Interviewer: The target is a single-stranded DNA-binding protein from Bacteroidota.

Target sequence: MMTTKNKVQLIGRMGMNPELNTLPTGTKMTKFSLAVNEGYKNSQGEFVKQTFWFNLVAWGKTAEAIVKNFEKGSEVAIEGKLQSHEYADKEGIKRRTIDILVSQIEKYESPEPKVAPVEFM

Starting nanobody, numbered sequentially: QVQLQESGGGLVQPGGSLRLSCAASGSISSRDFVGWYRQAPGKQREPVAISNSYPPAKYAEPVKGRFTISRDNAQNKVYLQMNSLKPEDTAVYYCWLWDFDDDAVSWGQGTQVTVSS

The predicted pose of the binder on its target:
Amino acid sequence: MMTTKNKVQLIGRMGMNPELNTLPTGTKMTKFSLAVNEGYKNSQGEFVKQTFWFNLVAWGKTAEAIVKNFEKGSEVAIEGKLQSHEYADKEGIKRRTIDILVSQIEKYESPEPKVAPVEFM
Amino acid sequence: QVQLQESGGGLVQPGGSLRLSCAASGSISSRDFVGWYRQAPGKQREPVAISNSYPPAKYAEPVKGRFTISRDNAQNKVYLQMNSLKPEDTAVYYCWLWDFDDDAVSWGQGTQVTVSS
């Protein structure tokens, strides 16, 4: 039996207001999207921006805290792990999706700059 | 909306075993939650077991170690293996499915389990 290590850390903005779902057992859950923006300069010196979207899921007290404290546009730092899921779509075709199971979330606050925000960062 | 139909209930003596089956009319995704729940005569409904897509299945305390939930997503079925049955397990057993994508729950019609000497 192999031990597998599975950890994800992301900083991004929530793409939707999270809603709290209650399963028949009373278990709480929420799901939301997270936009992670990345950029780099290409070989011509041009700045290229990319946004990557991730599906996040949270359970129990973590789900309750997310719905209570965050909304669309909130910038958050999350810690969690990857979950791979397989399902058949409406046409019967097998599909695979990746979700991130959130274990910790907090408001992300960048260090405050001491100089003007434009051109000097 | 997925429709659910239970089977496999019946009369069994204490210490015996039963396997409940729940057939779904549509696809069960690995993202969906499935579970079992029961209601004894004159009592409130109570959860029995839930199968999550990744963490281990969870069980109500009275059934831990005796009951096992399982699922066969390819055949759209959910099962409850009930071992070491006791008279207090007598109840109507319901399966349920929570559709992850639609945030919708479906309930079965129930199957009677009677554990009696």

All structures and outcomes here are computed predictions, judged at the interface, rather than measurements.

What does F to W at position 100 of the binder do?

Designer: In CDR3, F100 rests against the target's M29, K31 and V57, with a backbone hydrogen bond to K31. Predicted affinity rises, and this variant becomes the template for further substitutions. W100 keeps those contacts and adds target W59, probably because its larger ring covers more of this mostly hydrophobic patch.

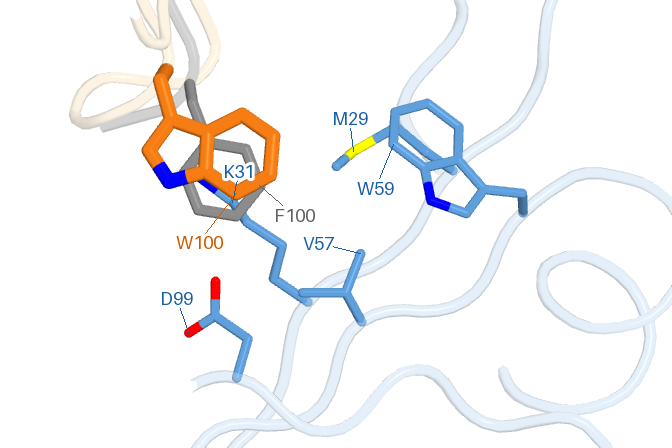
F to W at position 100, with the old side chain gray, the new orange, and target M29, K31, V57 and W59 blue. Throughout, dashed lines are the polar contacts of just the one model drawn; the discussion ignores those that don't recur across predictions.

Interviewer: What about S to L at position 30 with F to S at 33?

Designer: In CDR1, S30 grazes target E86, Y87 and A88, while F33 lies against L23 and W59. Predicted affinity falls sharply, so the template stays. No reliable binding arrangement emerges. Losing hydrophobic bulk at 33 is a plausible cause, but the substitutions aren't separated.

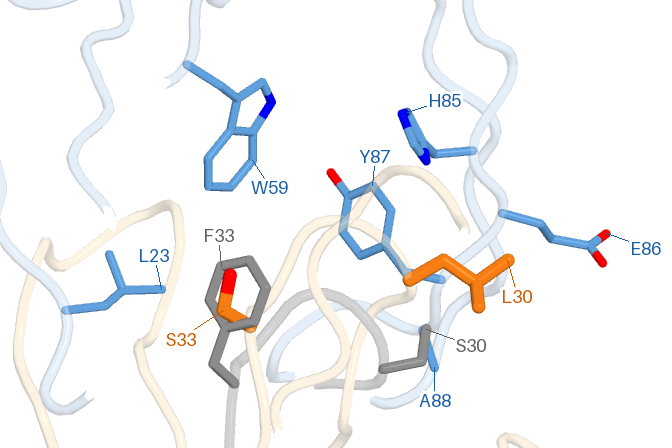
S to L at position 30 and F to S at 33, near target L23, W59, E86 and Y87.

Interviewer: And S to V at position 30 alone?

Designer: That replaces the same lightly engaged serine, and is inferior by the score. V30 meets target H85 and Y87, while binder S27 loses its contact with target K90. These shifts don't clearly explain the decline.

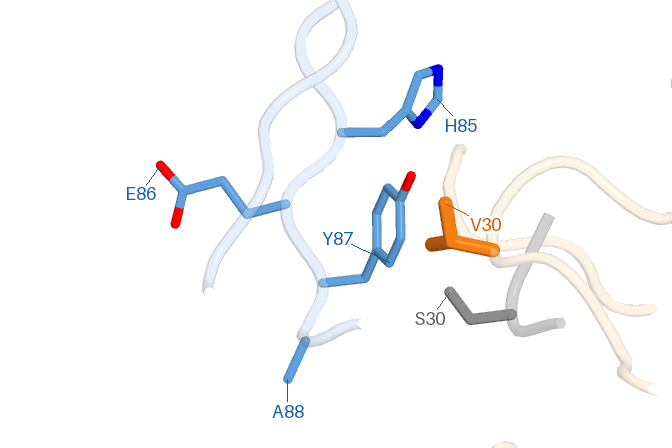
S to V at position 30, beside target H85, E86, Y87 and A88.

Interviewer: How about S to D at position 30?

Designer: Again the serine only skims target residues 86 to 88. Predicted affinity is about level, and the template keeps S30. Aspartate hardly reaches target E86 and Y87, so it probably adds little.

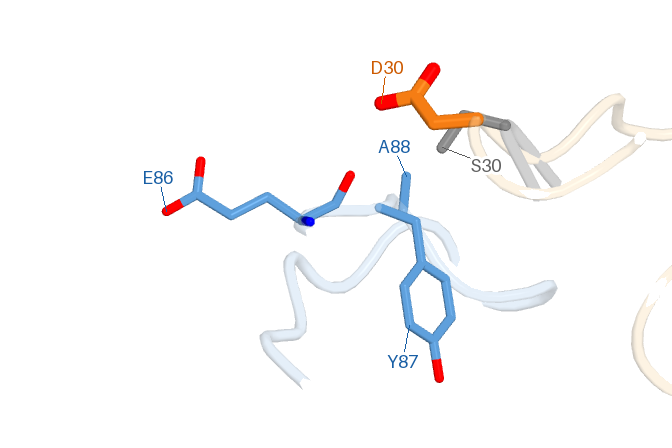
S to D at position 30, beside target E86, Y87 and A88.

Interviewer: What happens with R to F at position 31?

Designer: Binder R31 forms a salt bridge with target D99 and lies against Y87, hydrogen bonding to it. The variant is far inferior by the score, with no dependable pose. Phenylalanine cannot pair with D99's negative charge, which likely matters.

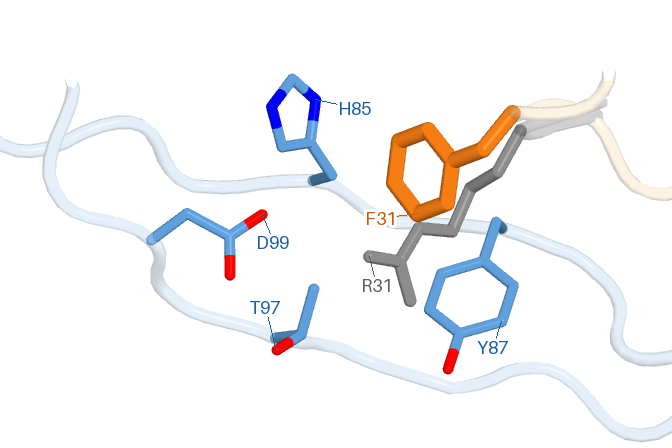
R to F at position 31, overlaid on the template's pose, with target H85, Y87, T97 and D99.

Interviewer: Take S to R at position 29, S to N at 30, R to S at 31 and V to I at 105.

Designer: S29 hydrogen bonds to the backbone of target A88, S30 makes glancing contacts, R31 pairs with target D99, and V105 in CDR3 brushes target P24. Predicted affinity falls steeply, and the binder's placement becomes uncertain. The lost salt bridge is a suspect, though any of the substitutions could contribute.

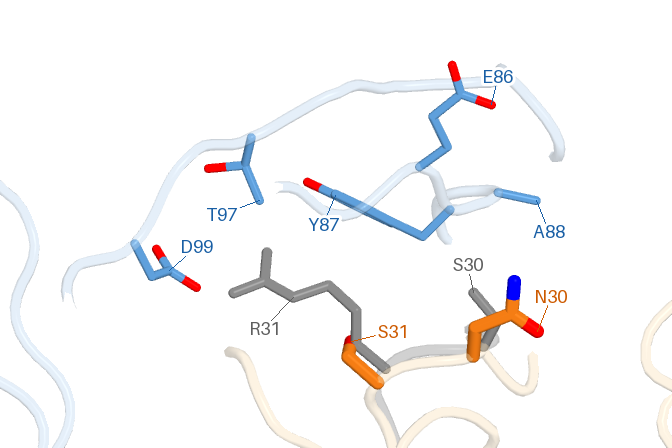
S to N at position 30 and R to S at 31, overlaid on the template's pose, with target E86, Y87 and D99.

Interviewer: And S to L at position 29, S to W at 30, W to F at 98 and V to I at 105?

Designer: S29, S30 and V105 sit as before, and W98 in CDR3 covers target N21 and L23. This combination is inferior by the score. W30 reaches target H85, Y87 and T97, F98 adds target M29, and I105 settles against target P24. However, L29 has no lasting contact, binder Y54 switches its hydrogen bond from target H85 to D99, and binder D103 approaches the similarly charged target E19. Those changes may outweigh the added packing.

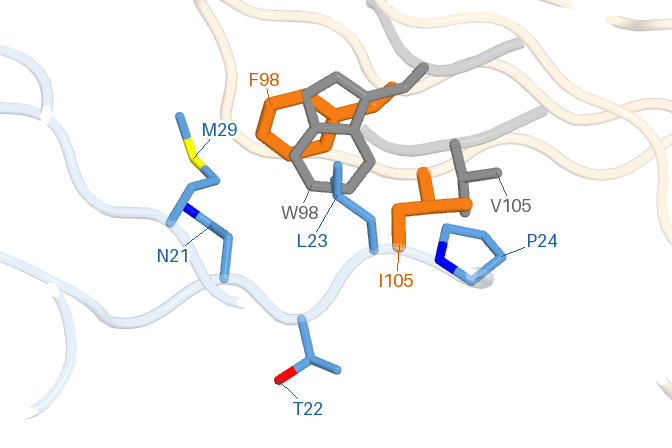
W to F at position 98 and V to I at 105, near target N21, L23, P24 and M29.

Interviewer: What of S to V at position 30, Y to W at 54, P to F at 55 and W to Y at 98?

Designer: In CDR2, Y54 touches and hydrogen bonds to target H85, while P55 has no consistent partner. S30 and W98 sit as before. Predicted affinity rises, and all four substitutions enter the template.

W54 spans target V57, W59, Q83, H85 and D99, and F55 leans on W59. V30 meets target H85 and Y87, and Y98 meets target L23 and M29. Broader aromatic coverage of the target's strands may help, though no single substitution can be credited. V30 alone is unfavorable.

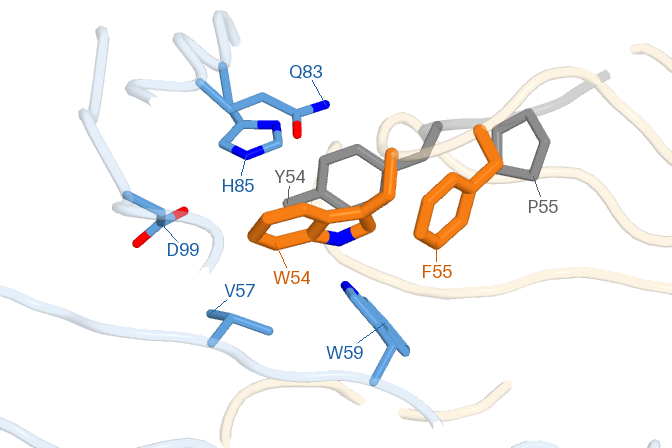
Y to W at position 54 and P to F at 55, with target V57, W59, Q83, H85 and D99.

Interviewer: What does R to K at position 31 do?

Designer: R31 now touches and hydrogen bonds to target T97, besides pairing with D99. Lysine is superior by the score and joins the template. It preserves the salt bridge and lies against target H85, so a smaller positive group may fit this spot better.

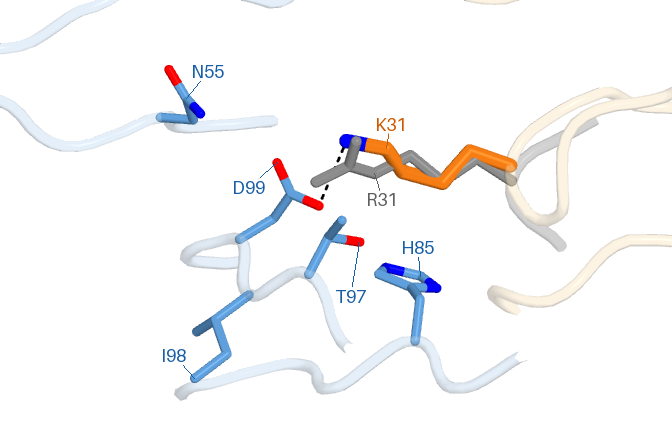
R to K at position 31, with target H85, T97 and D99.

Interviewer: And W to E at position 96?

Designer: W96, in CDR3, rests on target P24. Predicted affinity falls a long way, leaving no trustworthy pose. Proline rings pack well against aromatic faces, and a charged glutamate is probably a poor replacement.

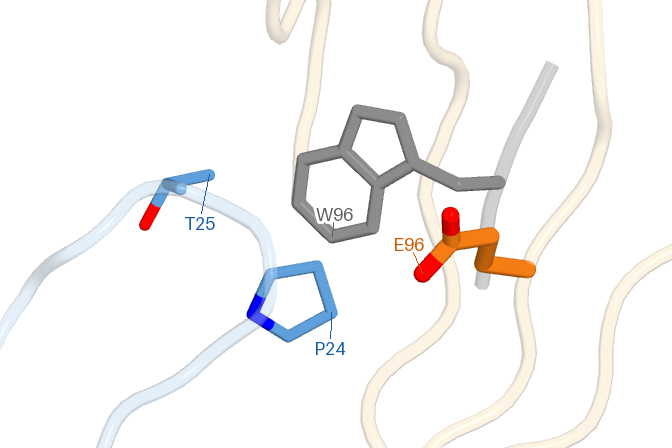
W to E at position 96, near target P24 and T25.

Interviewer: Consider S to R at position 27, I to L at 50, S to R at 53 and F to P at 55.

Designer: S27 grazes target K90, and I50 grazes target L23 and T25. S53 hydrogen bonds to target H85, and F55 contacts target W59. By the score this is far inferior, and the complex is uncertain. Crowding at 53 or losing the ring at 55 could be responsible.

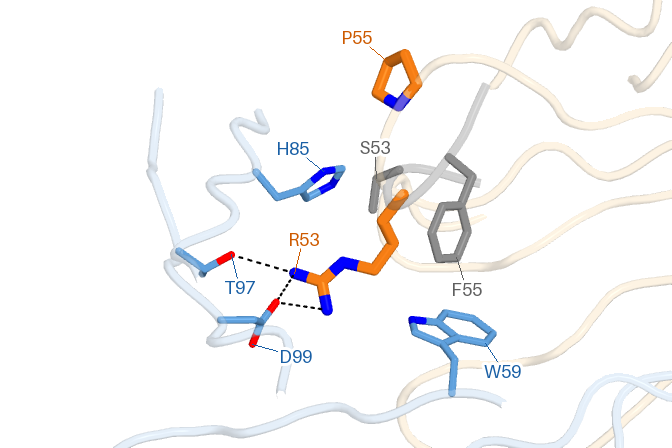
S to R at position 53 and F to P at 55, with target W59, H85, T97 and D99.

Interviewer: How about A to E at position 104?

Designer: A104, in CDR3, has no regular contact with the target. Predicted affinity is essentially unchanged, and the template stays. Glutamate finds no partner either, which probably explains it.

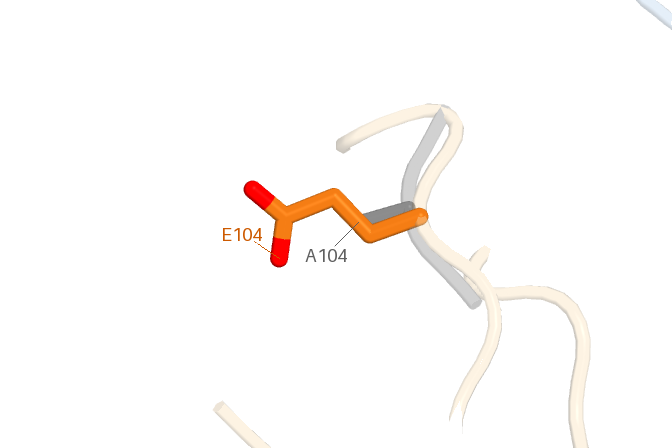
A to E at position 104, with no target residue near enough to draw.

Interviewer: And Y to N at position 98 with D to R at 103?

Designer: Y98 hydrogen bonds to target N21 and covers L23 and M29. D103 touches target N21 and forms a salt bridge with the target's K31. Predicted affinity falls heavily, with no convincing pose. Removing the ring and placing a positive charge near lysine could both hurt.

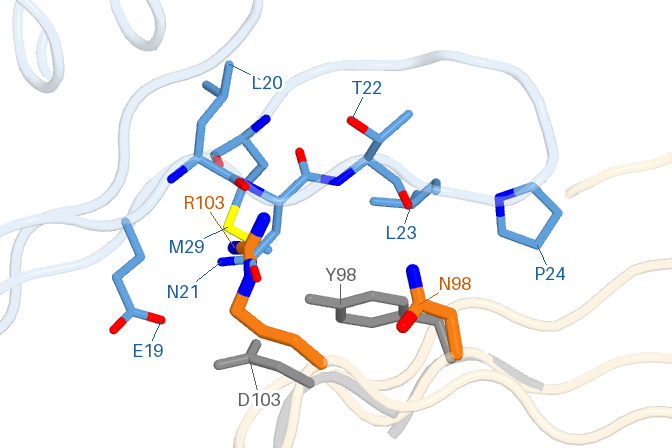
Y to N at position 98 and D to R at 103, overlaid on the template's pose, with target E19, N21, L23 and M29.

Interviewer: What about F to I at position 33?

Designer: F33 lies against target L23 and W59. The variant is comparable by the score, so the template keeps phenylalanine. Isoleucine holds the same contacts, and binder F55 gains target L101. A hydrophobic side chain without a ring seems sufficient here.

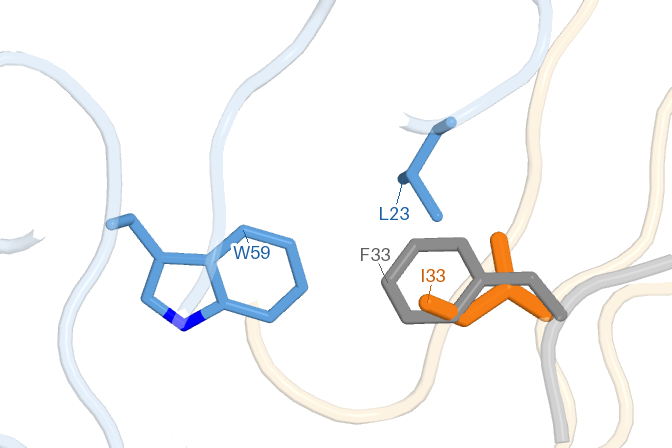
F to I at position 33, beside target L23 and W59.

Interviewer: And F to Y at position 55 with Y to T at 98?

Designer: F55 touches target W59, and Y98 engages target N21, L23 and M29. This pair is far inferior by the score and cannot be placed reliably. Threonine may be too short to cover that patch, though the added hydroxyl at 55 could also matter.

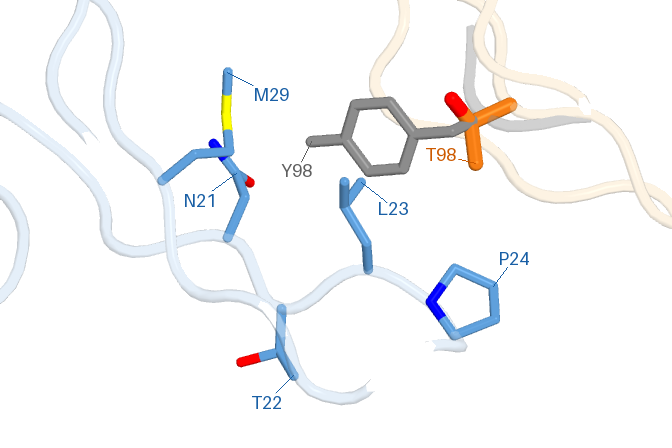
Y to T at position 98, near target N21, L23 and M29.

Interviewer: Take K to H at position 31, W to M at 54, W to Y at 100 and D to S at 103.

Designer: Binder K31 and D103 pair with target D99 and K31 respectively, and both tryptophans contact target V57 and W59. Predicted affinity falls drastically, and no clear pose emerges. Giving up charge pairing and broad rings together probably costs too much.

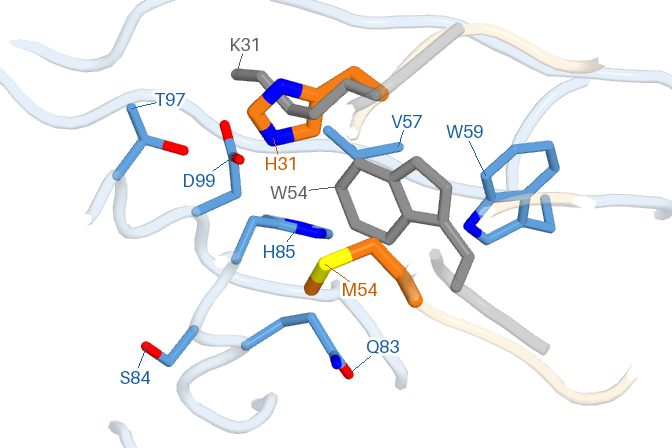
K to H at position 31 and W to M at 54, overlaid on the template's pose, with target V57, W59, H85 and D99.

Interviewer: What about F to I at position 33 with A to E at 57?

Designer: F33 contacts target L23 and W59, while A57 in CDR2 has no stable partner. Predicted affinity rises, and both substitutions are kept. I33 retains those contacts, and binder N52 now meets target W59. Since I33 alone is neutral, E57 seems to contribute, by itself or in combination. It makes no lasting target contact, so the reason is unclear.

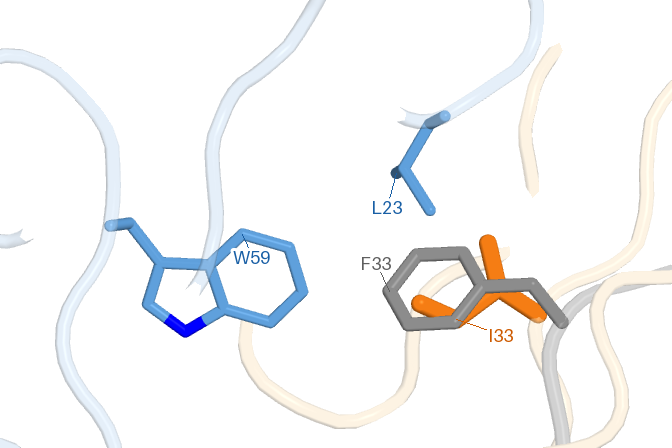
F to I at position 33, with target L23 and W59.

Interviewer: Which design is best overall?

Designer: That one, which is far superior to the start by the score. It carries V30, K31, I33, W54, F55, E57, Y98 and W100.

Its sequence: QVQLQESGGGLVQPGGSLRLSCAASGSISVKDIVGWYRQAPGKQREPVAISNSWFPEKYAEPVKGRFTISRDNAQNKVYLQMNSLKPEDTAVYYCWLYDWDDDAVSWGQGTQVTVSS

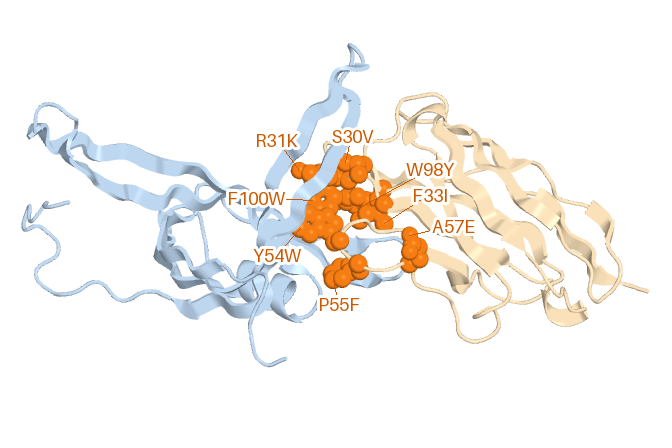
The final complex, with the target pale blue, the binder pale orange, and side chains that differ from the start as orange spheres.

Interviewer: What does this target want from a binder?

Designer: The predictions favor broad aromatic coverage of its strands. Binder W54 and W100 cover target V57 and W59, F55 also meets W59, and Y98 covers target N21, L23 and M29. They also favor tryptophan at 96 against the target's loop residue P24, and a hydrophobic side chain at 33.

Complementary charges accompany that packing: a positive residue at binder position 31, preferably lysine, for target D99, and binder D103 for the target's K31.

The predictions argue against removing the charge at 31 or putting glutamate at 96. Small polar residues at 33 or 98 and replacements for D103 also look risky, though that evidence comes from combined substitutions. Extra contact at position 30 is not enough by itself to raise predicted affinity.